Q: One tryptophan stands out on the target, EthD, the ethyl tert-butyl ether degradation protein from Pseudomonadota, at a site lined with small alanines and greasy methionines. What does the antibody set against it? The sequences, numbered sequentially along each chain, are these.
Target: MEKIATGATHDDPTVTFYVIYTGGPDARFDRNWYVDHHLPLVMKSWSKYGLESVAALFRSGEQNGTQVICECNFRDMAAVHAAFDSPEAAAVMADVIHFTELMPQRLRVVPI
Starting antibody, heavy then light variable domain: VH: QVQLVQSGAEVKKPGSSVKVSCKASGYTFDDYTINWVRQAPGQGLEWMGRVRPYSGSADYAEKFKKRVTITADKSTSTAYMELSSLRSEDTAVYYCARIELFDINSDYWGQGTLVTVSS VL: EIVLTQSPDFQSVTPKEKVTITCSANSAVHFVYWYQQKPDQSPKLWVHGLGFRPSGVPSRFSGSGSGTDFTLTINSLEAEDAATYYCHHYHGGILTFGGGTKVEIK

Structure prediction before any mutation:
């Protein structure tokens, strides 16, 4: 798991999104670019709006389906909207072709 | 399964208002914005605005800013678009849509609501 | 304000031939999306201008371009591809659509 975080803490619950990349085990996914360039770009772009951490999880094994998951923790839902509506959002999306042809998909999770 | 189901077609007189509903199901309504897009007969797609159900905040296209109100009711998972001071050029199909920049496979549109403005 | 201008407005194309649709922005954008709309249906997100294609979209469709000029290409037109295509831009929470290009089978 590769993680980048702001070090911020809260009394209130954070909001977690998973960004999921689905495809075959041989689909191009440049792990070095993702960890060394993309995740830092995401943190740089959105930490000012309330993104607190990102962590990458890479699939073990050679099965079709979910290949990469990014756990994205935001301060609250207002932070999520500010980040996704930001001027920086298009540049974050445009960086995806540097590491994969898989389209990212996002999933909100809620703790029980 | 994510669904956006809109209210039925309406016929309105010039100068009146219309309020179109969009009921969402199959996902956590509060987490995603709802956009409104219209299409006049034989014309292209025109974005009107959006609402963020979590906060109730909305953004409007400049063209519609003075006449449109877009709201969300979290308790019923329903978004609304109200257009006032209707004119004949407001005759169009009105769509609600959940449009995602980062999830191209997660683009969901309502079935559309025809609003006809005629005297 | 970003304005997207599509060209041509209309094409009638022989089956199996190549279709090219252009979308020009009045100032630089990072990318555009392409929507497909068939008569009496809601629009469907179809192609990403950076070259991504959602699952289920045939490989004969491709998007390309950068800066202000973007292209949707259909390499070998099939009957089911007859539709109106819209380019679409998302920036700072603002959504913009091009005027559309209607593609028909000759």
């Amino acid at each position: 798991m590769e993680k980048i975080a702001t070090g911020a803490t809260h009394d209130d619950p954070t909001v977690t999104f998973y960004v999921i990349y689905t495809g075959g085990p041989d689909a191009r996914f440049d792990r070095n670019w993702y960890v060394d360039h993309h995740l830092p770009l995401v943190m740089k772009s959105w930490s000012k709006y309330g993104l607190e951490s990102v962590a990458a999880l890479f699939r073990s094994g050679e099965q079709n389906g979910t290949q990469v998951i990014c756990e994205c923790n935001f301060r609250d839902m207002a932070a999520v909207h500010a980040a996704f509506d930001s001027p920086e959002a298009a540049a974050v999306m445009a960086d995806v072709i540097h590491f994969t042809e898989l389209m990212p998909q996002r999933l909100r999770v809620v703790p029980i | 399964q994510v669904q956006l189901v809109q209210s039925g077609a309406e016929v309105k007189k010039p100068g009146s208002s219309v309020k179109v509903s969009c009921k969402a199901s199959g996902y956590t309504f509060d987490d995603y914005t709802i956009n409104w897009v219209r299409q006049a007969p034989g014309q292209g797609l025109e974005w009107m605005g959006r609402v963020r159900p979590y906060s109730g905040s909305a953004d409007y296209a400049e063209k519609f800013k003075k006449r449109v109100t877009i709201t969300a009711d979290k308790s019923t998972s329903t978004a609304y678009m109200e257009l006032s001071s209707l004119r004949s050029e407001d005759t169009a199909v009105y769509y609600c849509a959940r449009i995602e920049l980062f999830d191209i496979n997660s683009d969901y549109w309502g079935q559309g609501t025809l609003v006809t403005v005629s005297s | 304000e970003i304005v997207l201008t599509q060209s041509p407005d209309f094409q009638s194309v022989t089956p199996k031939e190549k279709v090219t649709i252009t979308c020009s922005a009045n100032s630089a954008v990072h990318f555009v999306y392409w929507y497909q709309q068939k008569p009496d249906q809601s629009p469907k997100l179809w192609v990403h201008g950076l070259g991504f294609r959602p699952s289920g979209v045939p490989s004969r469709f491709s998007g390309s371009g950068s800066g202000t000029d973007f292209t949707l290409t259909i390499n070998s037109l099939e009957a089911e591809d007859a539709a109106t295509y819209y380019c679409h831009h998302y920036h700072g929470g603002i959504l913009t659509f091009g005027g559309g290009t209607k593609v028909e089978i000759k």

A: H:Phe102, in CDR-H3, packs on that residue, Trp46, and on neighbors including Phe84 and Met93. CDR-L1 and CDR-L2 cover the helix from Ala90 to Ile97, while charged heavy-chain residues face Asp85, Arg106 and Arg108. Structures and outcomes alike are computed, not measured: a model predicts each interface and estimates the binding change from it. Whether any design really binds is unknown. Prefixes H: and L: mark the antibody; target residues have none.

Q: Trial 1 takes a CDR-L1 position, with the mutation L: histidine 30 to valine. How does it do?

A: It ranks worse, so the parent sequence stays. L:His30 packs on Ala90, Ala91 and Ala94; the valine has no reliable modelled placement. Probably its smaller, non-aromatic side chain covers the alanines less well.

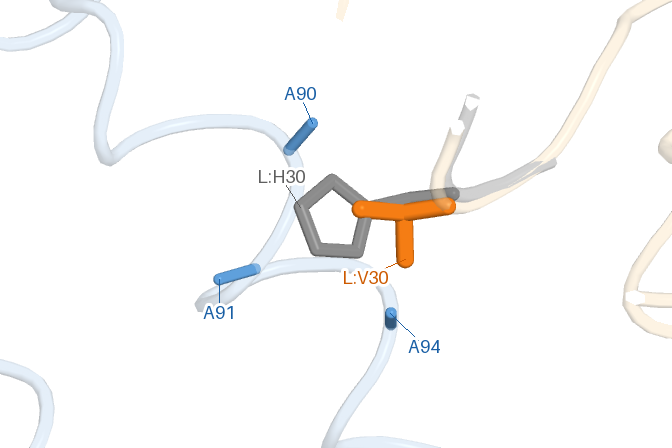
The old L:His30 is gray, the new valine orange, and target residues Ala90, Ala91 and Ala94 blue. Dashes in these pictures mark polar contacts in a single prediction; the text follows the consensus of the predictions, so the two can differ.

Q: Trial 2 pairs H: aspartate 31 to threonine, in CDR-H1, with L: tyrosine 33 to isoleucine, in CDR-L1. What changes?

A: Computed binding is essentially unchanged, and the parent sequence is kept. H:Asp31 has a salt bridge with Arg108; threonine gives that up and packs on Phe17. L:Tyr33 only grazes Met93, and isoleucine holds no steady contact. H:Tyr54 also gains packing on His81, which may help offset the lost charge pair.

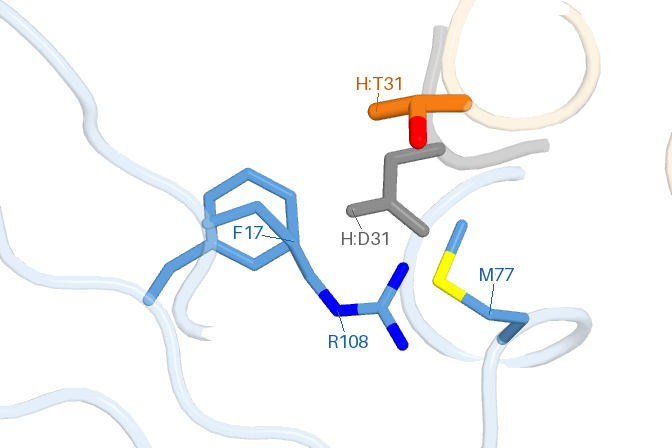
H: aspartate 31 to threonine, drawn with target residues Phe17, Met77 and Arg108.

Q: Trial 3 combines H: arginine 52 to methionine, in CDR-H2, with H: phenylalanine 102 to tyrosine, in CDR-H3. Is the pair favored?

A: Neither favored nor disfavored by the calculation; the parent sequence stands. H:Arg52 packs on His81 and pairs with Asp85, whereas methionine hardly meets Asp85. Tyrosine 102 keeps most of the packing around Trp46, loses Val92, and hydrogen-bonds through its side chain to the backbone of Ala89. That new bond may compensate for the lost salt bridge, though the pair cannot show it.

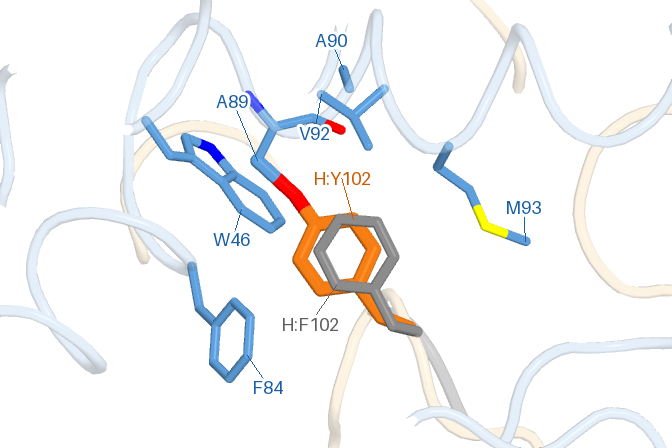
H: phenylalanine 102 to tyrosine, drawn with target residues Trp46, Phe84, Ala89, Ala90, Val92 and Met93.

Q: Trial 4 joins H: tyrosine 54 to asparagine, in CDR-H2, and H: leucine 101 to glycine, in CDR-H3. What is the result?

A: The modelled interaction gets far weaker, and the parent sequence remains. H:Tyr54 packs on Met77 and H:Leu101 on Ala89; neither replacement is placed with confidence. Both mutations remove hydrophobic bulk, a likely cost, but their shares cannot be separated.

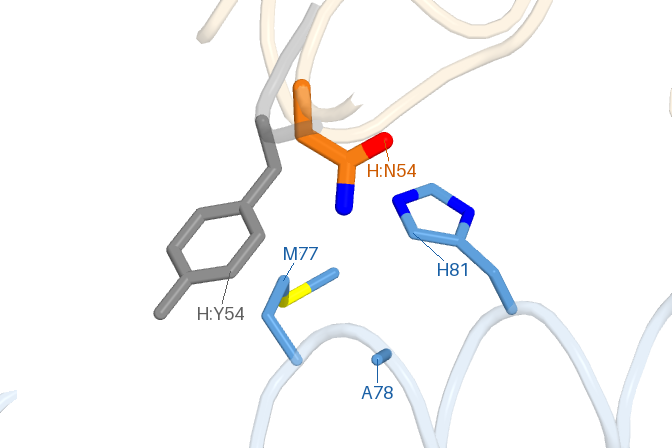
H: tyrosine 54 to asparagine, drawn with target residues Met77, Ala78 and His81.

Q: Trial 5 changes that CDR-H2 position alone: H: tyrosine 54 to lysine. Where does it rank?

A: Far worse, so tyrosine stays in the parent sequence. Its packing on Met77 has no dependable counterpart in the lysine model. A flexible, charged chain is probably a poor substitute for an aromatic ring against a greasy methionine.

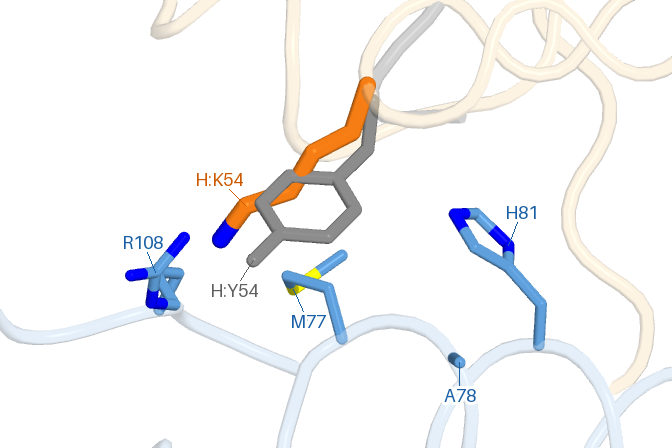
H: tyrosine 54 to lysine, with the variant laid onto the earlier design's pose beside target residues Met77, Ala78, His81 and Arg108.

Q: Trial 6 makes H: aspartate 31 to histidine, in CDR-H1, along with L: phenylalanine 52 to valine, in CDR-L2. Does binding hold?

A: No, computed binding goes down sharply, and the parent sequence is unchanged. H:Asp31 loses its modelled salt bridge with Arg108. L:Phe52 packs on Met93, Val96, Ile97, Glu101 and Met103, a broad surface that valine is likely too small to cover. Neither new side chain has a trustworthy position, and the blame cannot be divided.

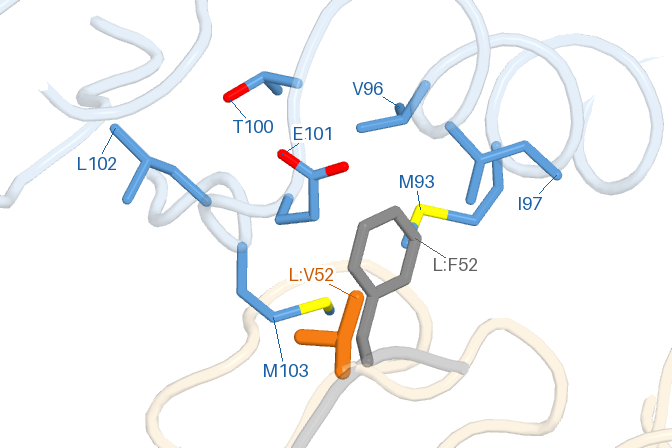
L: phenylalanine 52 to valine, with the variant laid onto the earlier design's pose beside target residues Met93, Val96, Ile97, Thr100, Glu101, Leu102 and Met103.

Q: Trial 7 has H: tyrosine 32 to serine, in CDR-H1, and H: tyrosine 54 to isoleucine, in CDR-H2. What follows?

A: The pair is strongly disfavored by the calculation; the parent sequence carries on. H:Tyr32 packs on Arg106 and H:Tyr54 on Met77, and the model places neither replacement reliably. Losing two aromatic rings is a plausible cause, with no way to apportion it.

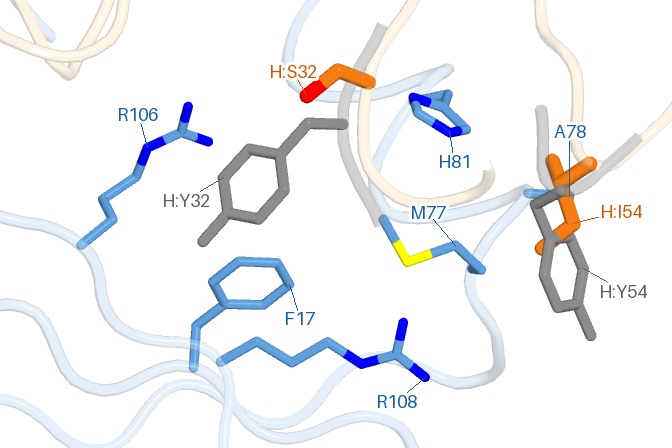
H: tyrosine 32 to serine and H: tyrosine 54 to isoleucine, drawn with target residues Phe17, Met77, Ala78, His81, Arg106 and Arg108.

Q: Trial 8 is a single CDR-L2 mutation, L: phenylalanine 52 to tryptophan. How does it compare?

A: It is predicted to bind better and becomes the new parent sequence. Tryptophan keeps packing on Met93, Val96 and Met103, swaps Ile97 for Leu102 and Pro104, and adds a side-chain hydrogen bond to the backbone of Glu101. A larger aromatic surface with a polar group seems to suit this mixed patch.

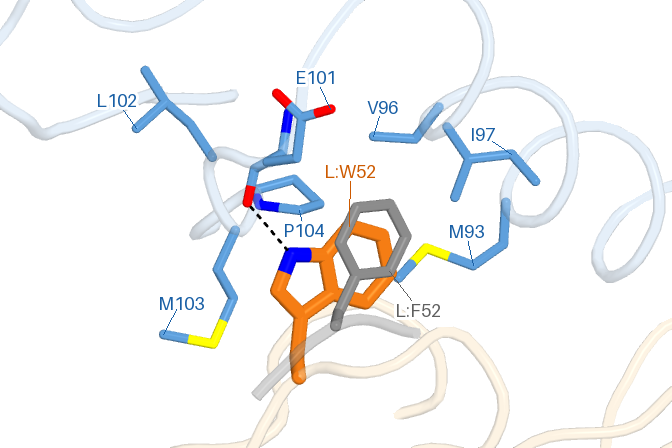
L: phenylalanine 52 to tryptophan, drawn with target residues Met93, Val96, Ile97, Glu101, Leu102, Met103 and Pro104.

Q: Trial 9 returns to that position with L: tryptophan 52 to isoleucine. What does the model say?

A: The mutation ranks far worse, so tryptophan is retained. The isoleucine has no convincing placement to set against tryptophan's packing and hydrogen bond. It is greasy but smaller and not aromatic, which suggests that hydrophobicity alone is not enough here.

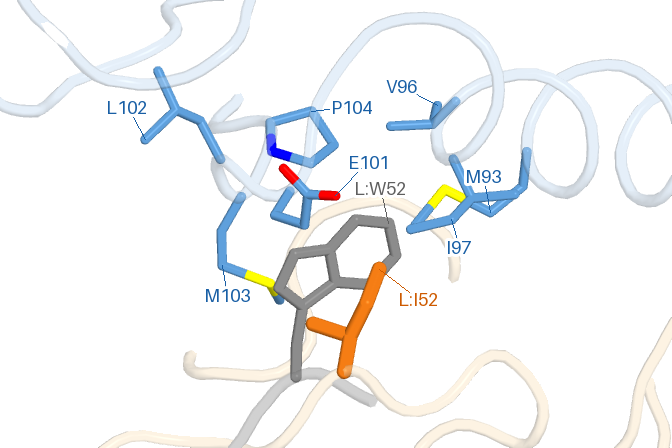
L: tryptophan 52 to isoleucine, drawn with target residues Met93, Val96, Ile97, Glu101, Leu102, Met103 and Pro104.

Q: Trial 10 pairs H: arginine 52 to tyrosine, in CDR-H2, with L: glycine 92 to alanine, in CDR-L3. Does the parent sequence change?

A: Yes: computed binding goes up, and both mutations are carried forward. H:Arg52 gives up its salt bridge with Asp85; tyrosine still packs on His81 and its side chain hydrogen-bonds to the backbone of Met77. L:Ala92 now packs on Pro87. The added contacts may outweigh the lost charge pair, but the gain belongs to the two together.

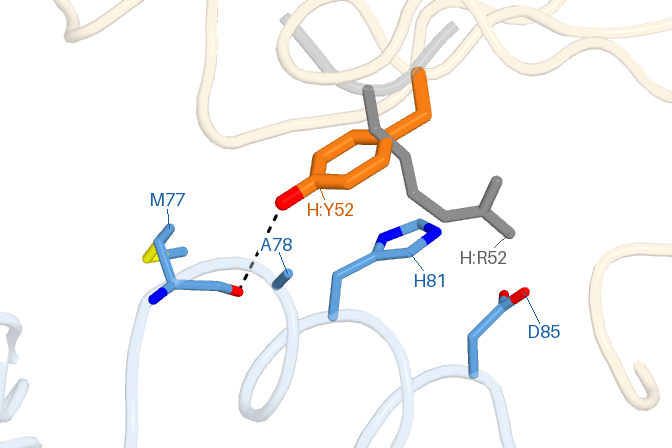
H: arginine 52 to tyrosine, drawn with target residues Met77, Ala78, His81 and Asp85.

Q: Trial 11 trims a CDR-H3 side chain: H: glutamate 100 to aspartate. What happens?

A: Next to nothing; the modelled interaction is about as strong, and glutamate stays. Its salt bridge with Arg106 disappears, and the shorter aspartate makes no steady contact. That bridge seems to add little to the prediction.

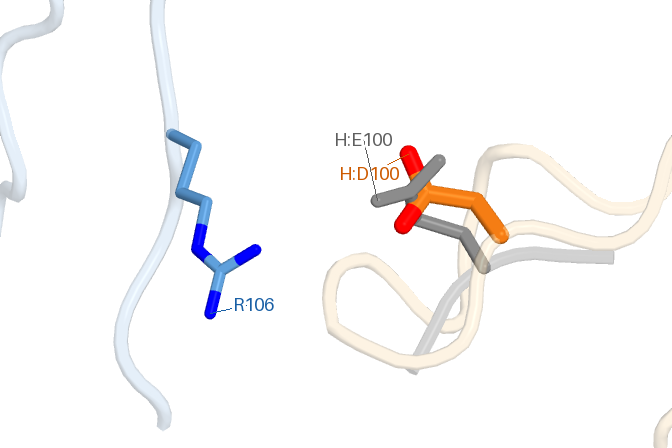
H: glutamate 100 to aspartate, drawn with target residue Arg106.

Q: Trial 12 takes H: threonine 33 to glycine, in CDR-H1, with H: tyrosine 52 to aspartate, in CDR-H2. How do they fare?

A: Together they are predicted to bind far worse, and the parent sequence is kept. Threonine 33 merely brushes His81, and glycine holds nothing steady. Aspartate 52 still packs on and hydrogen-bonds to His81 but loses the bond to Met77's backbone. A negative charge placed near Asp85 may hurt, though the contacts do not fully explain so large a drop.

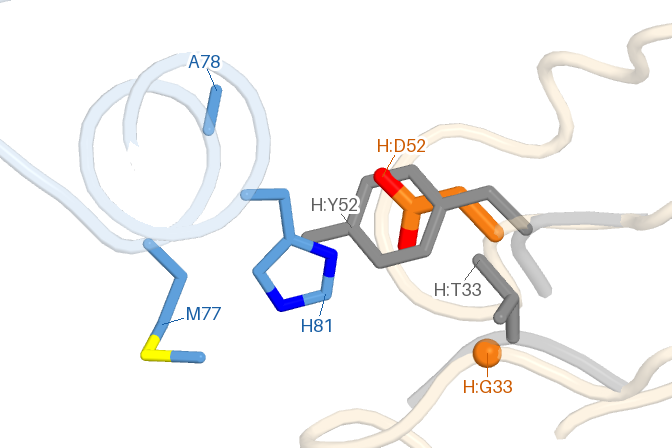
H: tyrosine 52 to aspartate and H: threonine 33 to glycine, drawn with target residues Met77, Ala78 and His81.

Q: Trial 13 combines H: tyrosine 32 to tryptophan, in CDR-H1, and H: isoleucine 104 to threonine, in CDR-H3. Is there a shift?

A: No clear one, so the parent sequence stays. Tyrosine 32 now just touches Phe17, while tryptophan packs on Phe17, Met77 and Phe84. Threonine 104 keeps isoleucine's packing on Met103 and adds Gln105. Why the extra contacts bring no gain is not evident from the model.

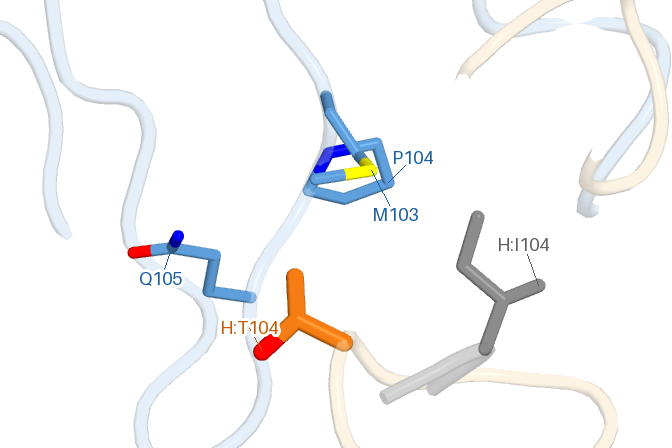
H: isoleucine 104 to threonine, with the old binder laid onto the new pose beside target residues Met103, Pro104 and Gln105.

Q: Trial 14 puts H: glutamate 100 to aspartate together with H: isoleucine 104 to leucine, both in CDR-H3. Which way does it go?

A: Neither way: it ranks level with the parent sequence, which is retained. Aspartate again lacks the salt bridge with Arg106, and leucine packs on Met103 as isoleucine does. The two greasy side chains are similar in size, so they may be nearly interchangeable.

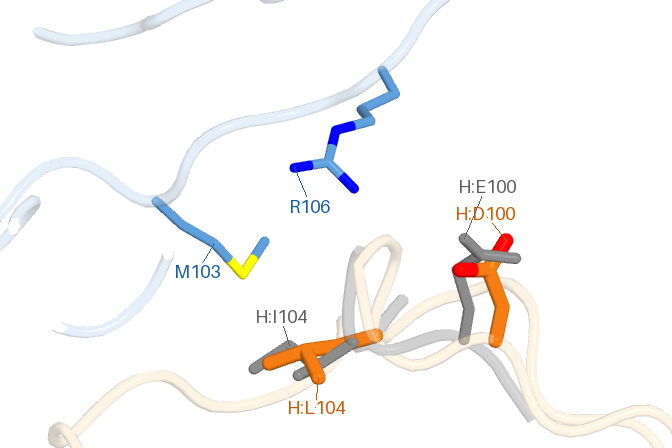
H: isoleucine 104 to leucine and H: glutamate 100 to aspartate, drawn with target residues Met103 and Arg106.

Q: Trial 15 changes charges, with H: arginine 50 to serine in CDR-H2 and H: aspartate 103 to arginine in CDR-H3. What is the effect?

A: The modelled interaction becomes much weaker, and the parent sequence holds. Arginine 50 has a salt bridge with Asp85 that serine, being uncharged, cannot make. Aspartate 103 lightly touches Gln105 and Arg106, where an arginine would bring like charge. Neither newcomer is confidently placed, and either could be responsible.

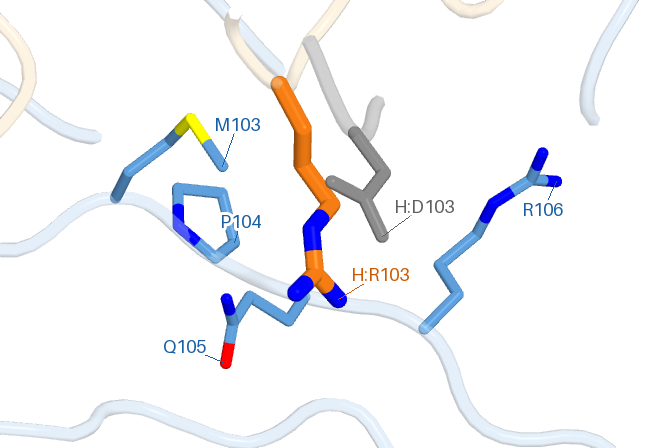
H: aspartate 103 to arginine, with the variant laid onto the earlier design's pose beside target residues Met103, Pro104, Gln105 and Arg106.

Q: Trial 16 tests H: tyrosine 54 to phenylalanine, in CDR-H2, with L: glycine 93 to leucine, in CDR-L3. How does the pair rank?

A: Far worse, leaving the parent sequence alone. Phenylalanine 54 packs on Met77, where tyrosine only skims Ala78, and leucine 93 packs on Asp85. Yet H:Arg50 loses its salt bridge with Asp85, and L:His91 its packing on Pro87. Bulky leucine beside Asp85 may disturb that corner, but the pair leaves this open.

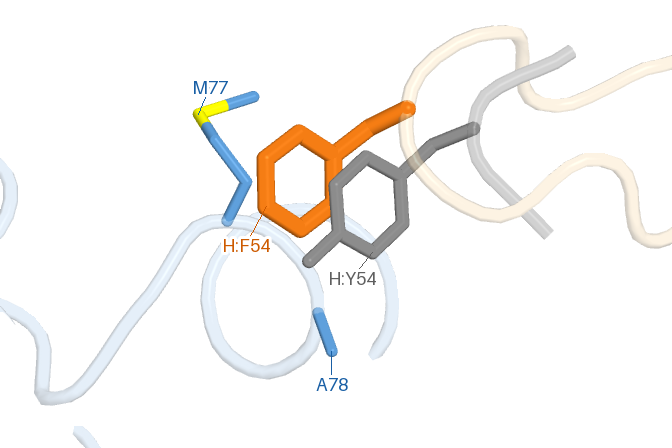
H: tyrosine 54 to phenylalanine, drawn with target residues Met77 and Ala78.

Q: Trial 17 joins H: threonine 33 to serine, in CDR-H1, and L: histidine 30 to tyrosine, in CDR-L1. What is predicted?

A: The pair is favored by the calculation and becomes the parent sequence. Tyrosine 30 packs on the same alanines as histidine, 90, 91 and 94; serine 33 makes no steady contact. Elsewhere, H:Asp31's backbone hydrogen-bonds to His81, H:Tyr52 bonds to Asp85, and H:Tyr54 packs on Met77 again. Tyrosine's larger ring may help, but the credit is shared.

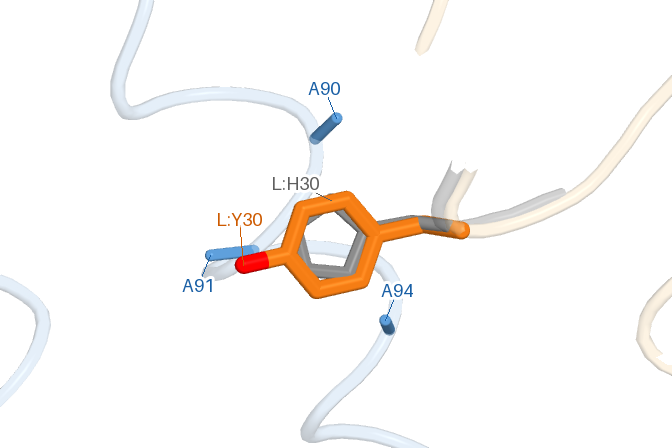
L: histidine 30 to tyrosine, drawn with target residues Ala90, Ala91 and Ala94.

Q: Which design ends up best?

A: The one from trial 17, predicted to bind far better than the start. It carries H:Ser33, H:Tyr52, L:Tyr30, L:Trp52 and L:Ala92.
Best design, heavy then light variable domain: VH: QVQLVQSGAEVKKPGSSVKVSCKASGYTFDDYSINWVRQAPGQGLEWMGRVYPYSGSADYAEKFKKRVTITADKSTSTAYMELSSLRSEDTAVYYCARIELFDINSDYWGQGTLVTVSS VL: EIVLTQSPDFQSVTPKEKVTITCSANSAVYFVYWYQQKPDQSPKLWVHGLGWRPSGVPSRFSGSGSGTDFTLTINSLEAEDAATYYCHHYHAGILTFGGGTKVEIK

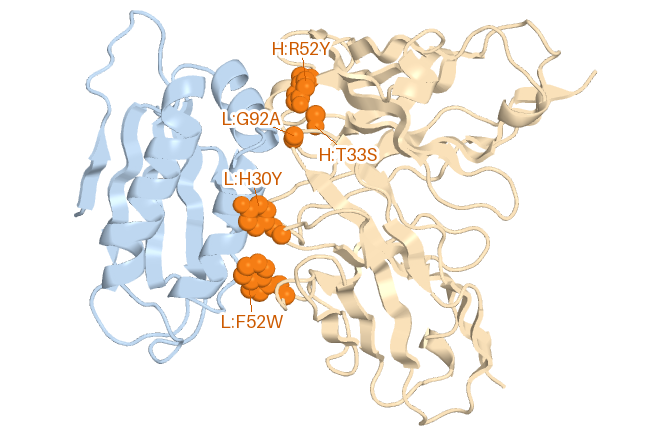
The whole final complex, with the target pale blue, the binder pale orange, and the side chains that differ from the start shown as orange spheres.

Q: So what does this target want from a binder?

A: The predictions favor broad aromatic side chains over its greasy helix and the loop after it. The clearest case is L:52 against Met93, Val96 and Met103: tryptophan beats phenylalanine, and isoleucine fails badly. At L:30, over the alanines, valine is worse than histidine, while tyrosine appears in a favored pair. H:54 should stay tyrosine near Met77: lysine alone is far worse, and asparagine, isoleucine and phenylalanine all sit in failed pairs.

Around Asp85, the predictions favor keeping H:Arg50 and having tyrosine at H:52, and advise against aspartate there, though all that evidence comes from pairs. Keeping H:Phe102 against Trp46 is sensible, with tyrosine tolerated in a pair. H:100 and H:104 look forgiving: aspartate is neutral at the first, and threonine or leucine at the second in pairs. Best avoided are small replacements for large aromatics and, more tentatively, positive charge at H:103 near Arg106 or bulk at L:93.